# Editing a minibinder against a GSKIP domain-containing protein

The target was a GSKIP domain-containing protein from Symbiodiniaceae.

Target sequence: MLEPRPLAEDLYHYKEHYQDMFHELEIIRAVPGEPTAHFRLVSRLPSRRTVEVLLSESAFHVQKDSQEESTLRDAKFESFEQLLSSLDGAEVFGTRLCDLVSQRLREDAGDAKSEADDADL

Starting binder: MSKMAEELKRIRRMAKKAKSEGELRKVFDLFYLFLMYILIDDKVFREAIREMDPEELEKFLKGIKELNKELMKKERRLRRESRRRRRRRRRRR

Backbone model:
């Protein structure tokens, strides 16, 4: 039995784990089982650019962009990372993502060490 | 060598082989998906930790930051080469 894509869970995951990559992520609509979800994303300073995005199993589709001369309106991205990279610029996005991965792997290395210590008990 | 270090080496080789902005963009996409996969996929993440000691982990973390910088540098270089190539074709006409 095939289950639908958990778009709502994906949005909550992005909101929780990627907080450093944006100023705000507001979930407009994320209903489990629905084929789409809808959210607003605000970039960090200095731009505070705001986009509204329709998420489906196939794309992050930018519906609205606060910039009047938008190059992102109606653009489709395959991943949240591509969306963020386009919104912030590749250099800023790439640096932040590498830092997040570094932080997460160091934290989990510490947790794995603690788990090993528990096994000794 | 850990599976994560092997995959990073594979992506680096693809970056070296890329000859156009389009080919390099595919490498960017793969690299960022790889990092995101690490970040959100608990299974791969747990396996990576079990395979690495602290020295291997730091080497890996340095490697991803270096590859990111290398990709950015190569993108700028390929963009300049593409512009120079278009100029030379115009002058020949």
């Amino acid at each position: 039995m095939l289950e639908p894509r958990p778009l709502a869970e994906d949005l909550y995951h992005y909101k929780e784990h990627y907080q450093d990559m944006f100023h705000e992520l507001e979930i407009i609509r994320a209903v489990p089982g629905e084929p789409t979800a809808h959210f607003r994303l605000v970039s960090r300073l200095p731009s505070r650019r705001t986009v509204e995005v329709l998420l489906s199993e196939s794309a992050f589709h930018v519906q609205k962009d606060s910039q009047e001369e938008s190059t992102l309106r109606d653009a489709k991205f395959e991943s949240f990372e591509q969306l963020l990279s386009s919104l912030d610029g590749a250099e800023v996005f790439g640096t932040r993502l590498c830092d997040l991965v570094s932080q997460r792997l160091r934290e989990d290395a510490g947790d794995a060490k603690s788990e090993a210590d528990d096994a000794d008990l | 060598m850990s599976k994560m270090a092997e995959e990073l080496k594979r992506i680096r080789r693809m970056a070296k082989k890329a000859k156009s902005e389009g080919e390099l963009r595919k490498v960017f996409d793969l690299f960022y998906l790889f990092l995101m996969y690490i970040l959100i996929d608990d299974k791969v993440f747990r396996e990576a930790i079990r395979e690495m000691d602290p020295e291997e982990l730091e080497k890996f973390l340095k490697g991803i930051k270096e590859l990111n910088k290398e990709l950015m540098k190569k993108e700028r270089r390929l963009r300049r080469e593409s512009r120079r190539r278009r100029r030379r074709r115009r002058r020949r006409r």

Structures and outcomes alike were computed rather than measured, so every statement about binding is a prediction from a modeled interface.

1. The first variant made the edit L35Y in the starting binder, which served as the template, the best design so far. L35, on helix 2, rested against target L97. Predicted affinity fell sharply, and the complex could not be modeled reliably. Tyrosine was probably too bulky or too polar for this hydrophobic spot.

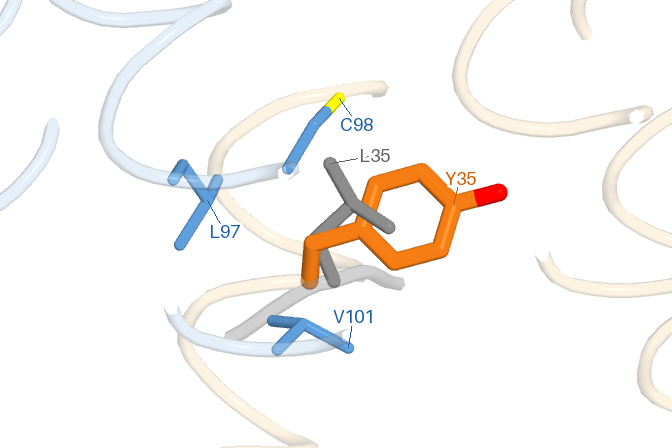
L35Y is shown near target L97, C98 and V101, with the old side chain gray, the new one orange and target residues blue. Throughout, dashed lines are the polar contacts of just the one model drawn; the text follows the consensus of the predictions, so the two can differ.

2. L61F enlarged a helix 4 leucine that lay against target S102, L105 and R106. The variant ranked level with the template and was set aside. Phenylalanine met the same residues, suggesting room for a ring but little to gain from one.

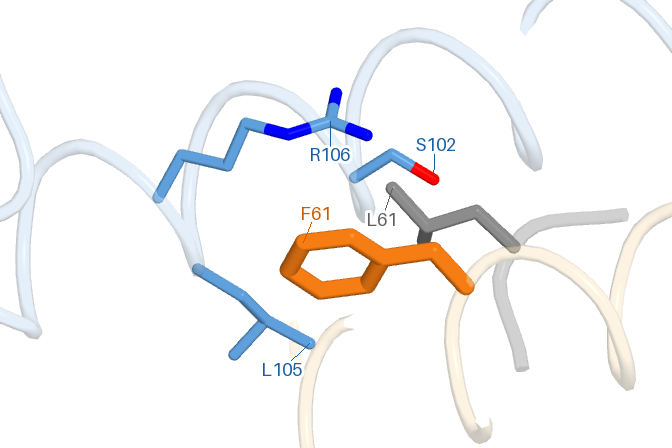
L61F is shown with target S102, L105 and R106.

3. L35I/L57W changed the leucine against target L97 and a helix 4 leucine against target L105. The pair underperformed badly in silico. No dependable binding arrangement emerged, and the cause could have been isoleucine's different branching, tryptophan's bulk or both.

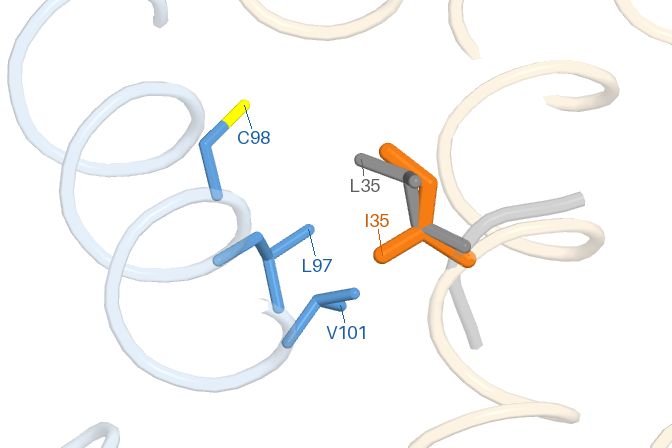
L35I appears beside target L97, C98 and V101.

4. M36P replaced a helix 2 methionine that touched target Y18 and E81. Predicted affinity fell, and the binder's placement became uncertain. Proline lacks a backbone amide hydrogen, so it likely disturbed the helix while also removing methionine's reach.

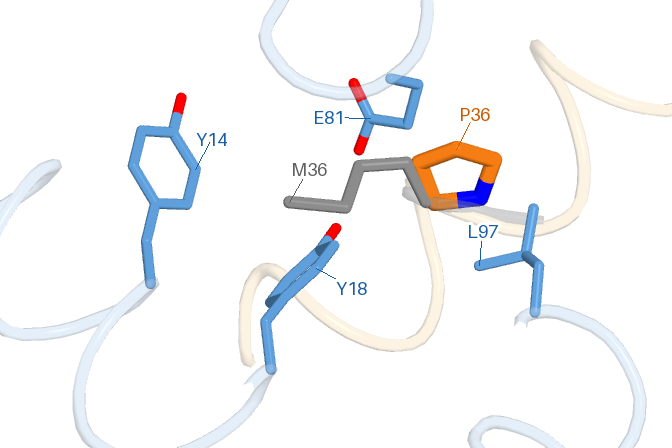
M36P is drawn with target Y14, Y18, E81 and L97.

5. L39I altered a helix 2 leucine that contacted target Y18, L100 and V101 and made a backbone hydrogen bond to target R104. The ranking hardly moved, so the template stayed. Isoleucine kept L100 and V101 and reached target L97, perhaps offsetting the loss of Y18 and the hydrogen bond.

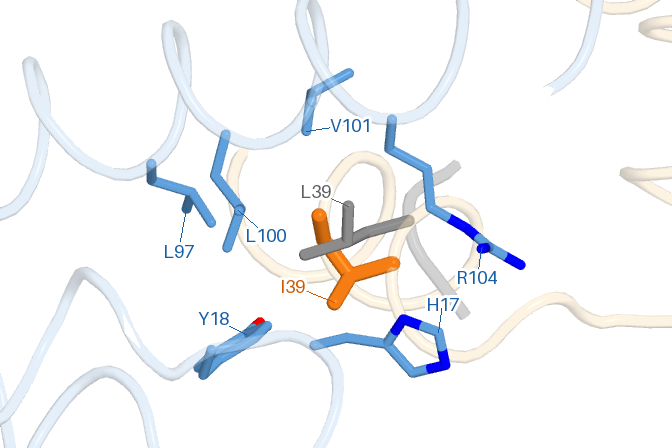
L39I is shown among target H17, Y18, L97, L100, V101 and R104.

6. F60V shrank a helix 4 side chain that leaned on target L105. Predicted affinity was essentially unchanged, and the edit was not kept. Valine made no lasting contact with the target, which suggested that the ring had contributed little.

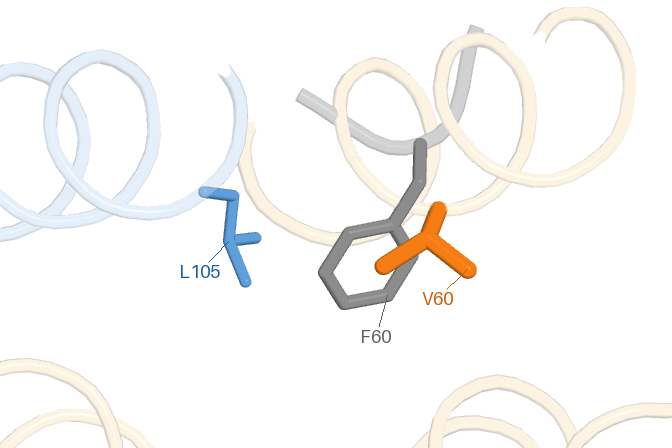
F60V appears beside target L105.

7. L35W/I38W put two tryptophans on helix 2, where L35 had met target L97 and I38 had met target V101 and L105. This variant ranked far lower and gave no trustworthy complex. Crowding was a plausible cause, although neither edit was tested alone.

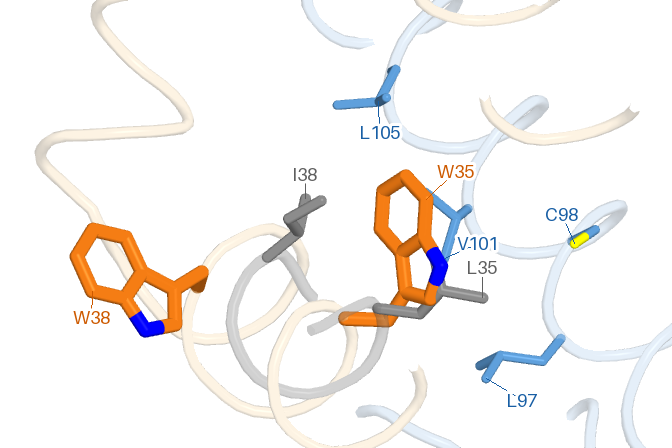
L35W/I38W is drawn with target L97, C98, V101 and L105.

8. P54R replaced a helix 4 proline that had no consistent contact with the target. Predicted affinity rose, and the variant became the template. Arginine found no stable partner either, while binder K65 now sat near the like-charged target R106, so the contacts did not explain the gain. An effect on the binder's own helix was possible.

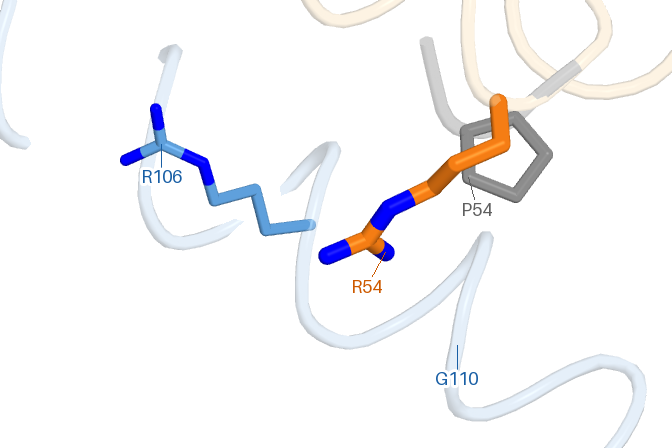
P54R is shown with target R106 and G110.

9. L39E/L61I changed two leucines. In the new template, L39 touched target L100 and made a backbone hydrogen bond to target R104, while L61 lay against target S102, L105 and R106. Predicted affinity fell steeply, with no reliable placement of the binder. Pressing a charge onto a hydrophobic surface was a likely cost, though L61I could have contributed.

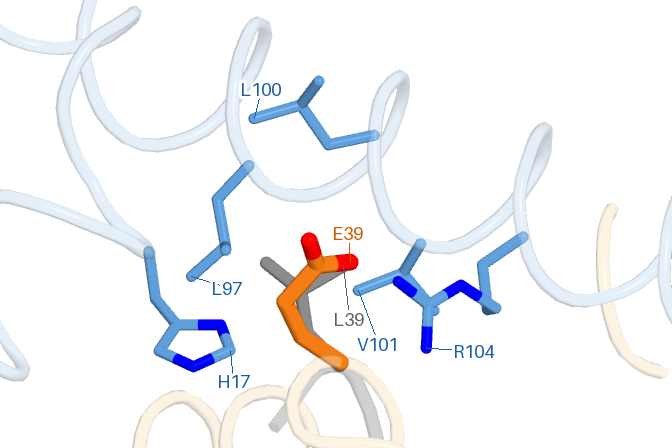
L39E appears among target H17, L97, L100, V101 and R104.

10. I40M/I64M exchanged isoleucines on helix 2, against target Y18, and on helix 4, against target C98 and V101. The variant roughly matched the template in silico and was not adopted. Both methionines kept those partners, and binder F31 gained contact with target C98. These sites seemed to accept either hydrophobic shape.

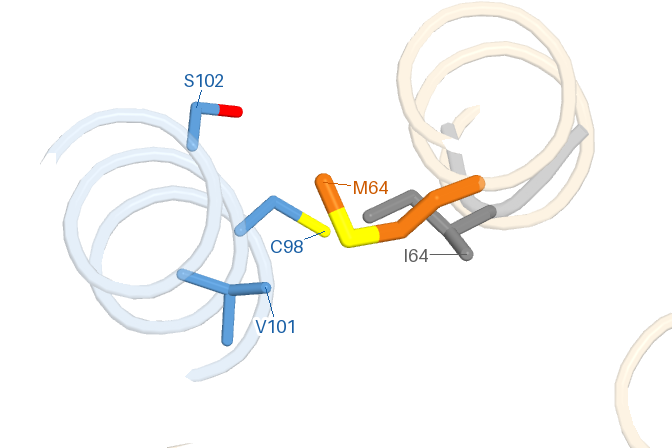
I64M is drawn with target C98, V101 and S102.

11. L39Y replaced the leucine that touched target L100 and bonded through the backbone to target R104. It ranked higher and became the template. Tyrosine kept the backbone bond, contacted target D20, M21, L100, V101 and R104, and added a hydrogen bond to D20, although binder I38 lost touch with V101. The ring probably covered more hydrophobic surface while giving its hydroxyl a polar partner.

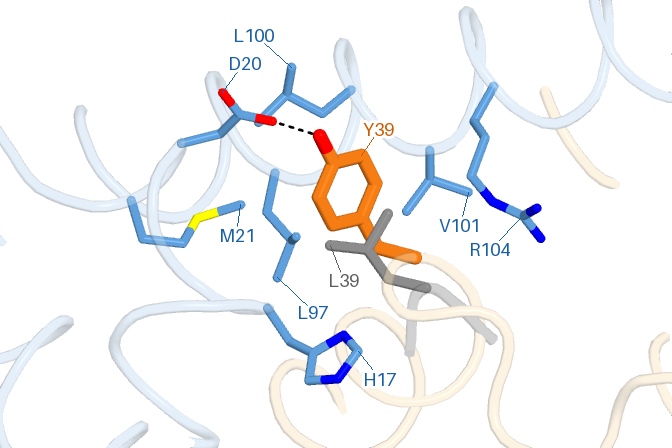
L39Y is shown among target H17, D20, M21, L97, L100, V101 and R104.

12. L33D put an aspartate on helix 2 where leucine had rested against target E81. The variant underperformed in silico. The new carboxylate sat close to that of E81, making repulsion a likely reason. Binder Y32 also lost target S85, and binder I40 lost target H17.

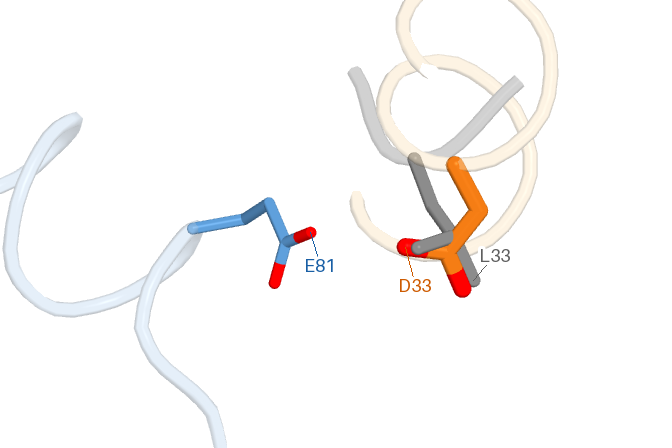
L33D appears beside target E81.

13. M36L changed a methionine that by now reached target Y18, M21, E81 and L97. Predicted affinity fell. Leucine held the others but missed M21, and binder Y39 no longer packed against target D20. The longer, unbranched methionine apparently fitted this site better.

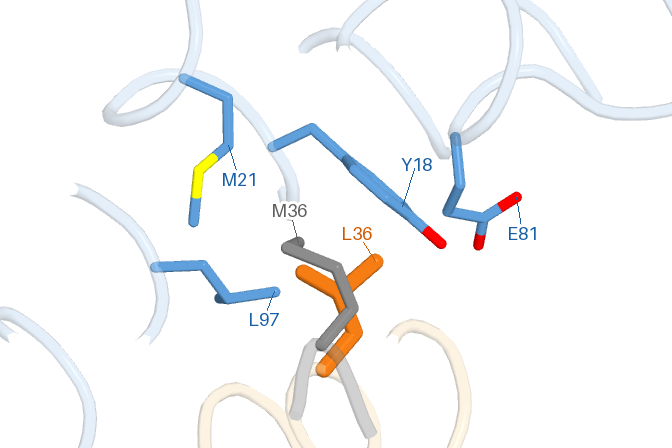
M36L is drawn with target Y18, M21, E81 and L97.

14. M36Y/D41T replaced that same methionine along with a loop aspartate that formed a salt bridge to target R104. The pair ranked far lower. Of the methionine's target partners, tyrosine retained only Y18, and threonine made no persistent contact. Lost packing and lost charge pairing could both have mattered.

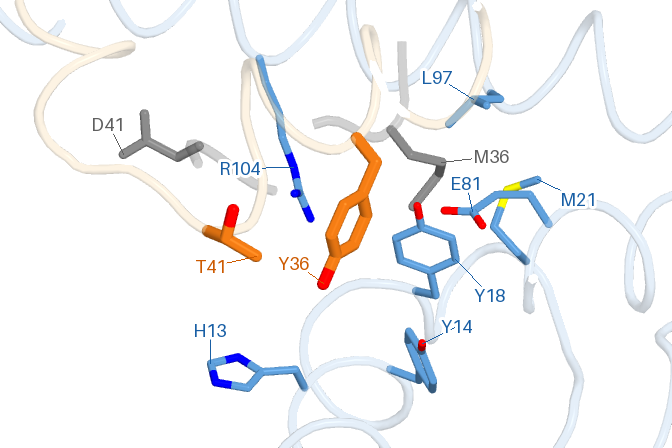
M36Y/D41T is shown with target residues including Y18, M21, E81, L97 and R104.

15. D41E lengthened the acidic loop residue paired with target R104. Predicted affinity held about steady, and the template was retained. Glutamate lost the salt bridge, while binder L35 picked up target V101 and binder L61 picked up target L105. The bridge thus looked dispensable, which pointed tentatively to M36Y as the larger problem in the previous variant.

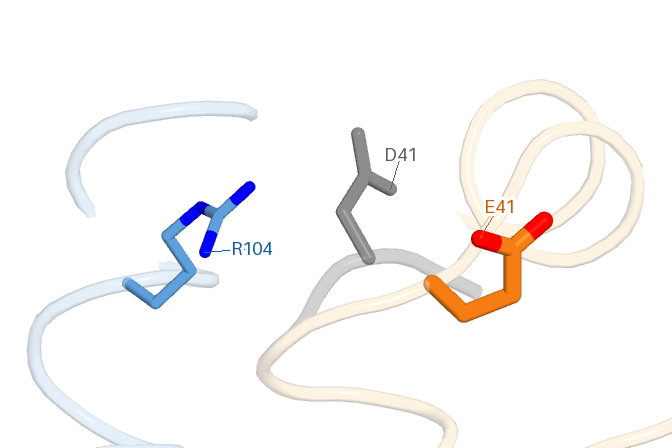
D41E appears beside target R104.

16. Y39E/R54A removed the tyrosine spanning target D20, M21, L100, V101 and R104, and an arginine that only grazed target A109. The variant underperformed by a wide margin in silico and yielded no credible complex. Glutamate at 39 would lose the ring's packing and might repel D20, but its effect was not separated from that of R54A.

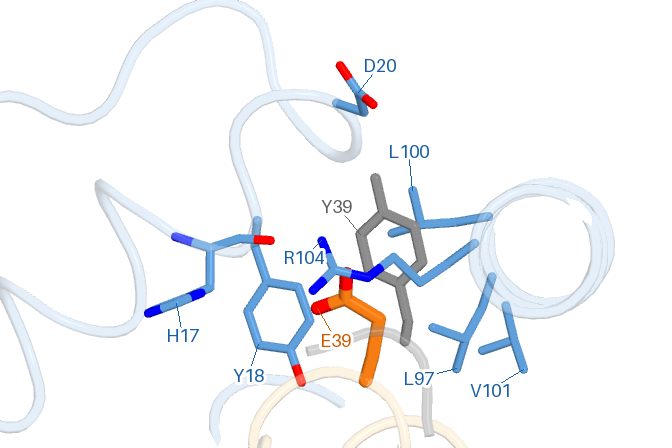
Y39E is drawn among target H17, Y18, D20, L97, L100, V101 and R104.

17. Y32F/F45H edited helices 2 and 3. Y32 had contacted target S85, F93, G94 and L97 and hydrogen-bonded to the backbone of target A90, whereas F45 had no regular target partner. Predicted affinity rose, and both edits entered the template. F32 lay against target S85, A90, F93 and G94, while H45 met target R104, L105 and D108 and hydrogen-bonded to D108. Binder D42 also gained a salt bridge to R104. Engaging helix 3 with this charged patch may have helped, but neither edit could be credited alone.

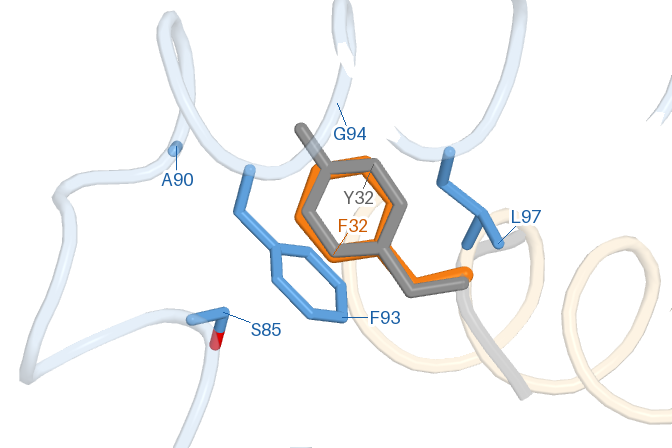
Y32F is shown with target S85, A90, F93, G94 and L97.

18. L33S/N68H changed a leucine that now only brushed target E81 and a helix 4 asparagine against target G94 and C98. The variant outperformed the template in silico and replaced it. Serine stayed at the fringe of E81, while histidine contacted target E91, G94 and T95 and hydrogen-bonded to the backbone of target A90. That bond offered a plausible explanation, and neutral serine would avoid the repulsion suspected for aspartate, though the edits were tested only together.

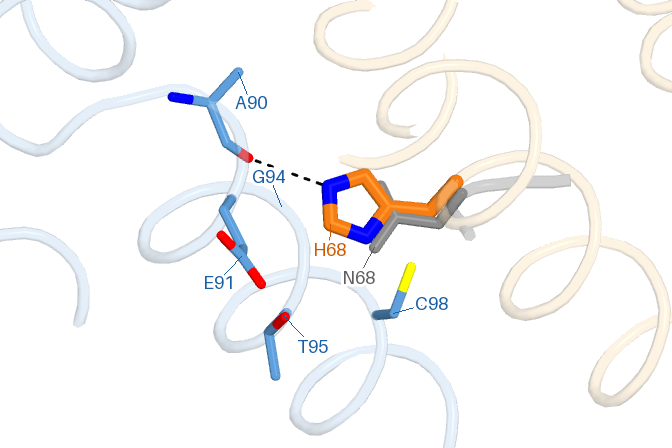
N68H appears among target A90, E91, G94, T95 and C98.

That last variant was the best overall. It carried Y32F/L33S/L39Y/F45H/P54R/N68H, ranked far higher than the starting binder and had a confidently modeled interface.

Final binder: MSKMAEELKRIRRMAKKAKSEGELRKVFDLFFSFLMYIYIDDKVHREAIREMDREELEKFLKGIKELHKELMKKERRLRRESRRRRRRRRRRR

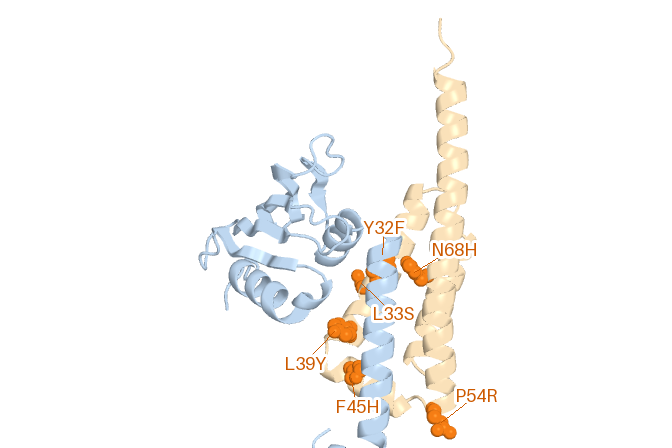
The final complex shows the target in pale blue and the binder in pale orange, with side chains that differ from the start as orange spheres.

The predictions favored a closely fitted hydrophobic face on binder helix 2, set against target Y18, M21 and the stretch from F93 to L105. That meant an aromatic ring at 32, leucine at 35, flexible methionine at 36 and tyrosine at 39, where packing combined with a hydrogen bond to target D20. Binder positions 40, 60, 61 and 64 were more forgiving, accepting other hydrophobic side chains without a clear gain.

Around that core, the favored designs had polar partners at both ends: histidine at 68 for the backbone of target A90, and histidine at 45 for target D108, each introduced alongside another edit. Binder D29, D42, E58 and K65 paired with target Q82, R104, R106 and D99, respectively, though none was varied. Arginine was preferred to proline at 54 for unclear reasons. The predictions argued against replacing binder M36, adding bulk at 35, placing an acid at 33 beside target E81 and, on the evidence of paired edits, putting glutamate at 39.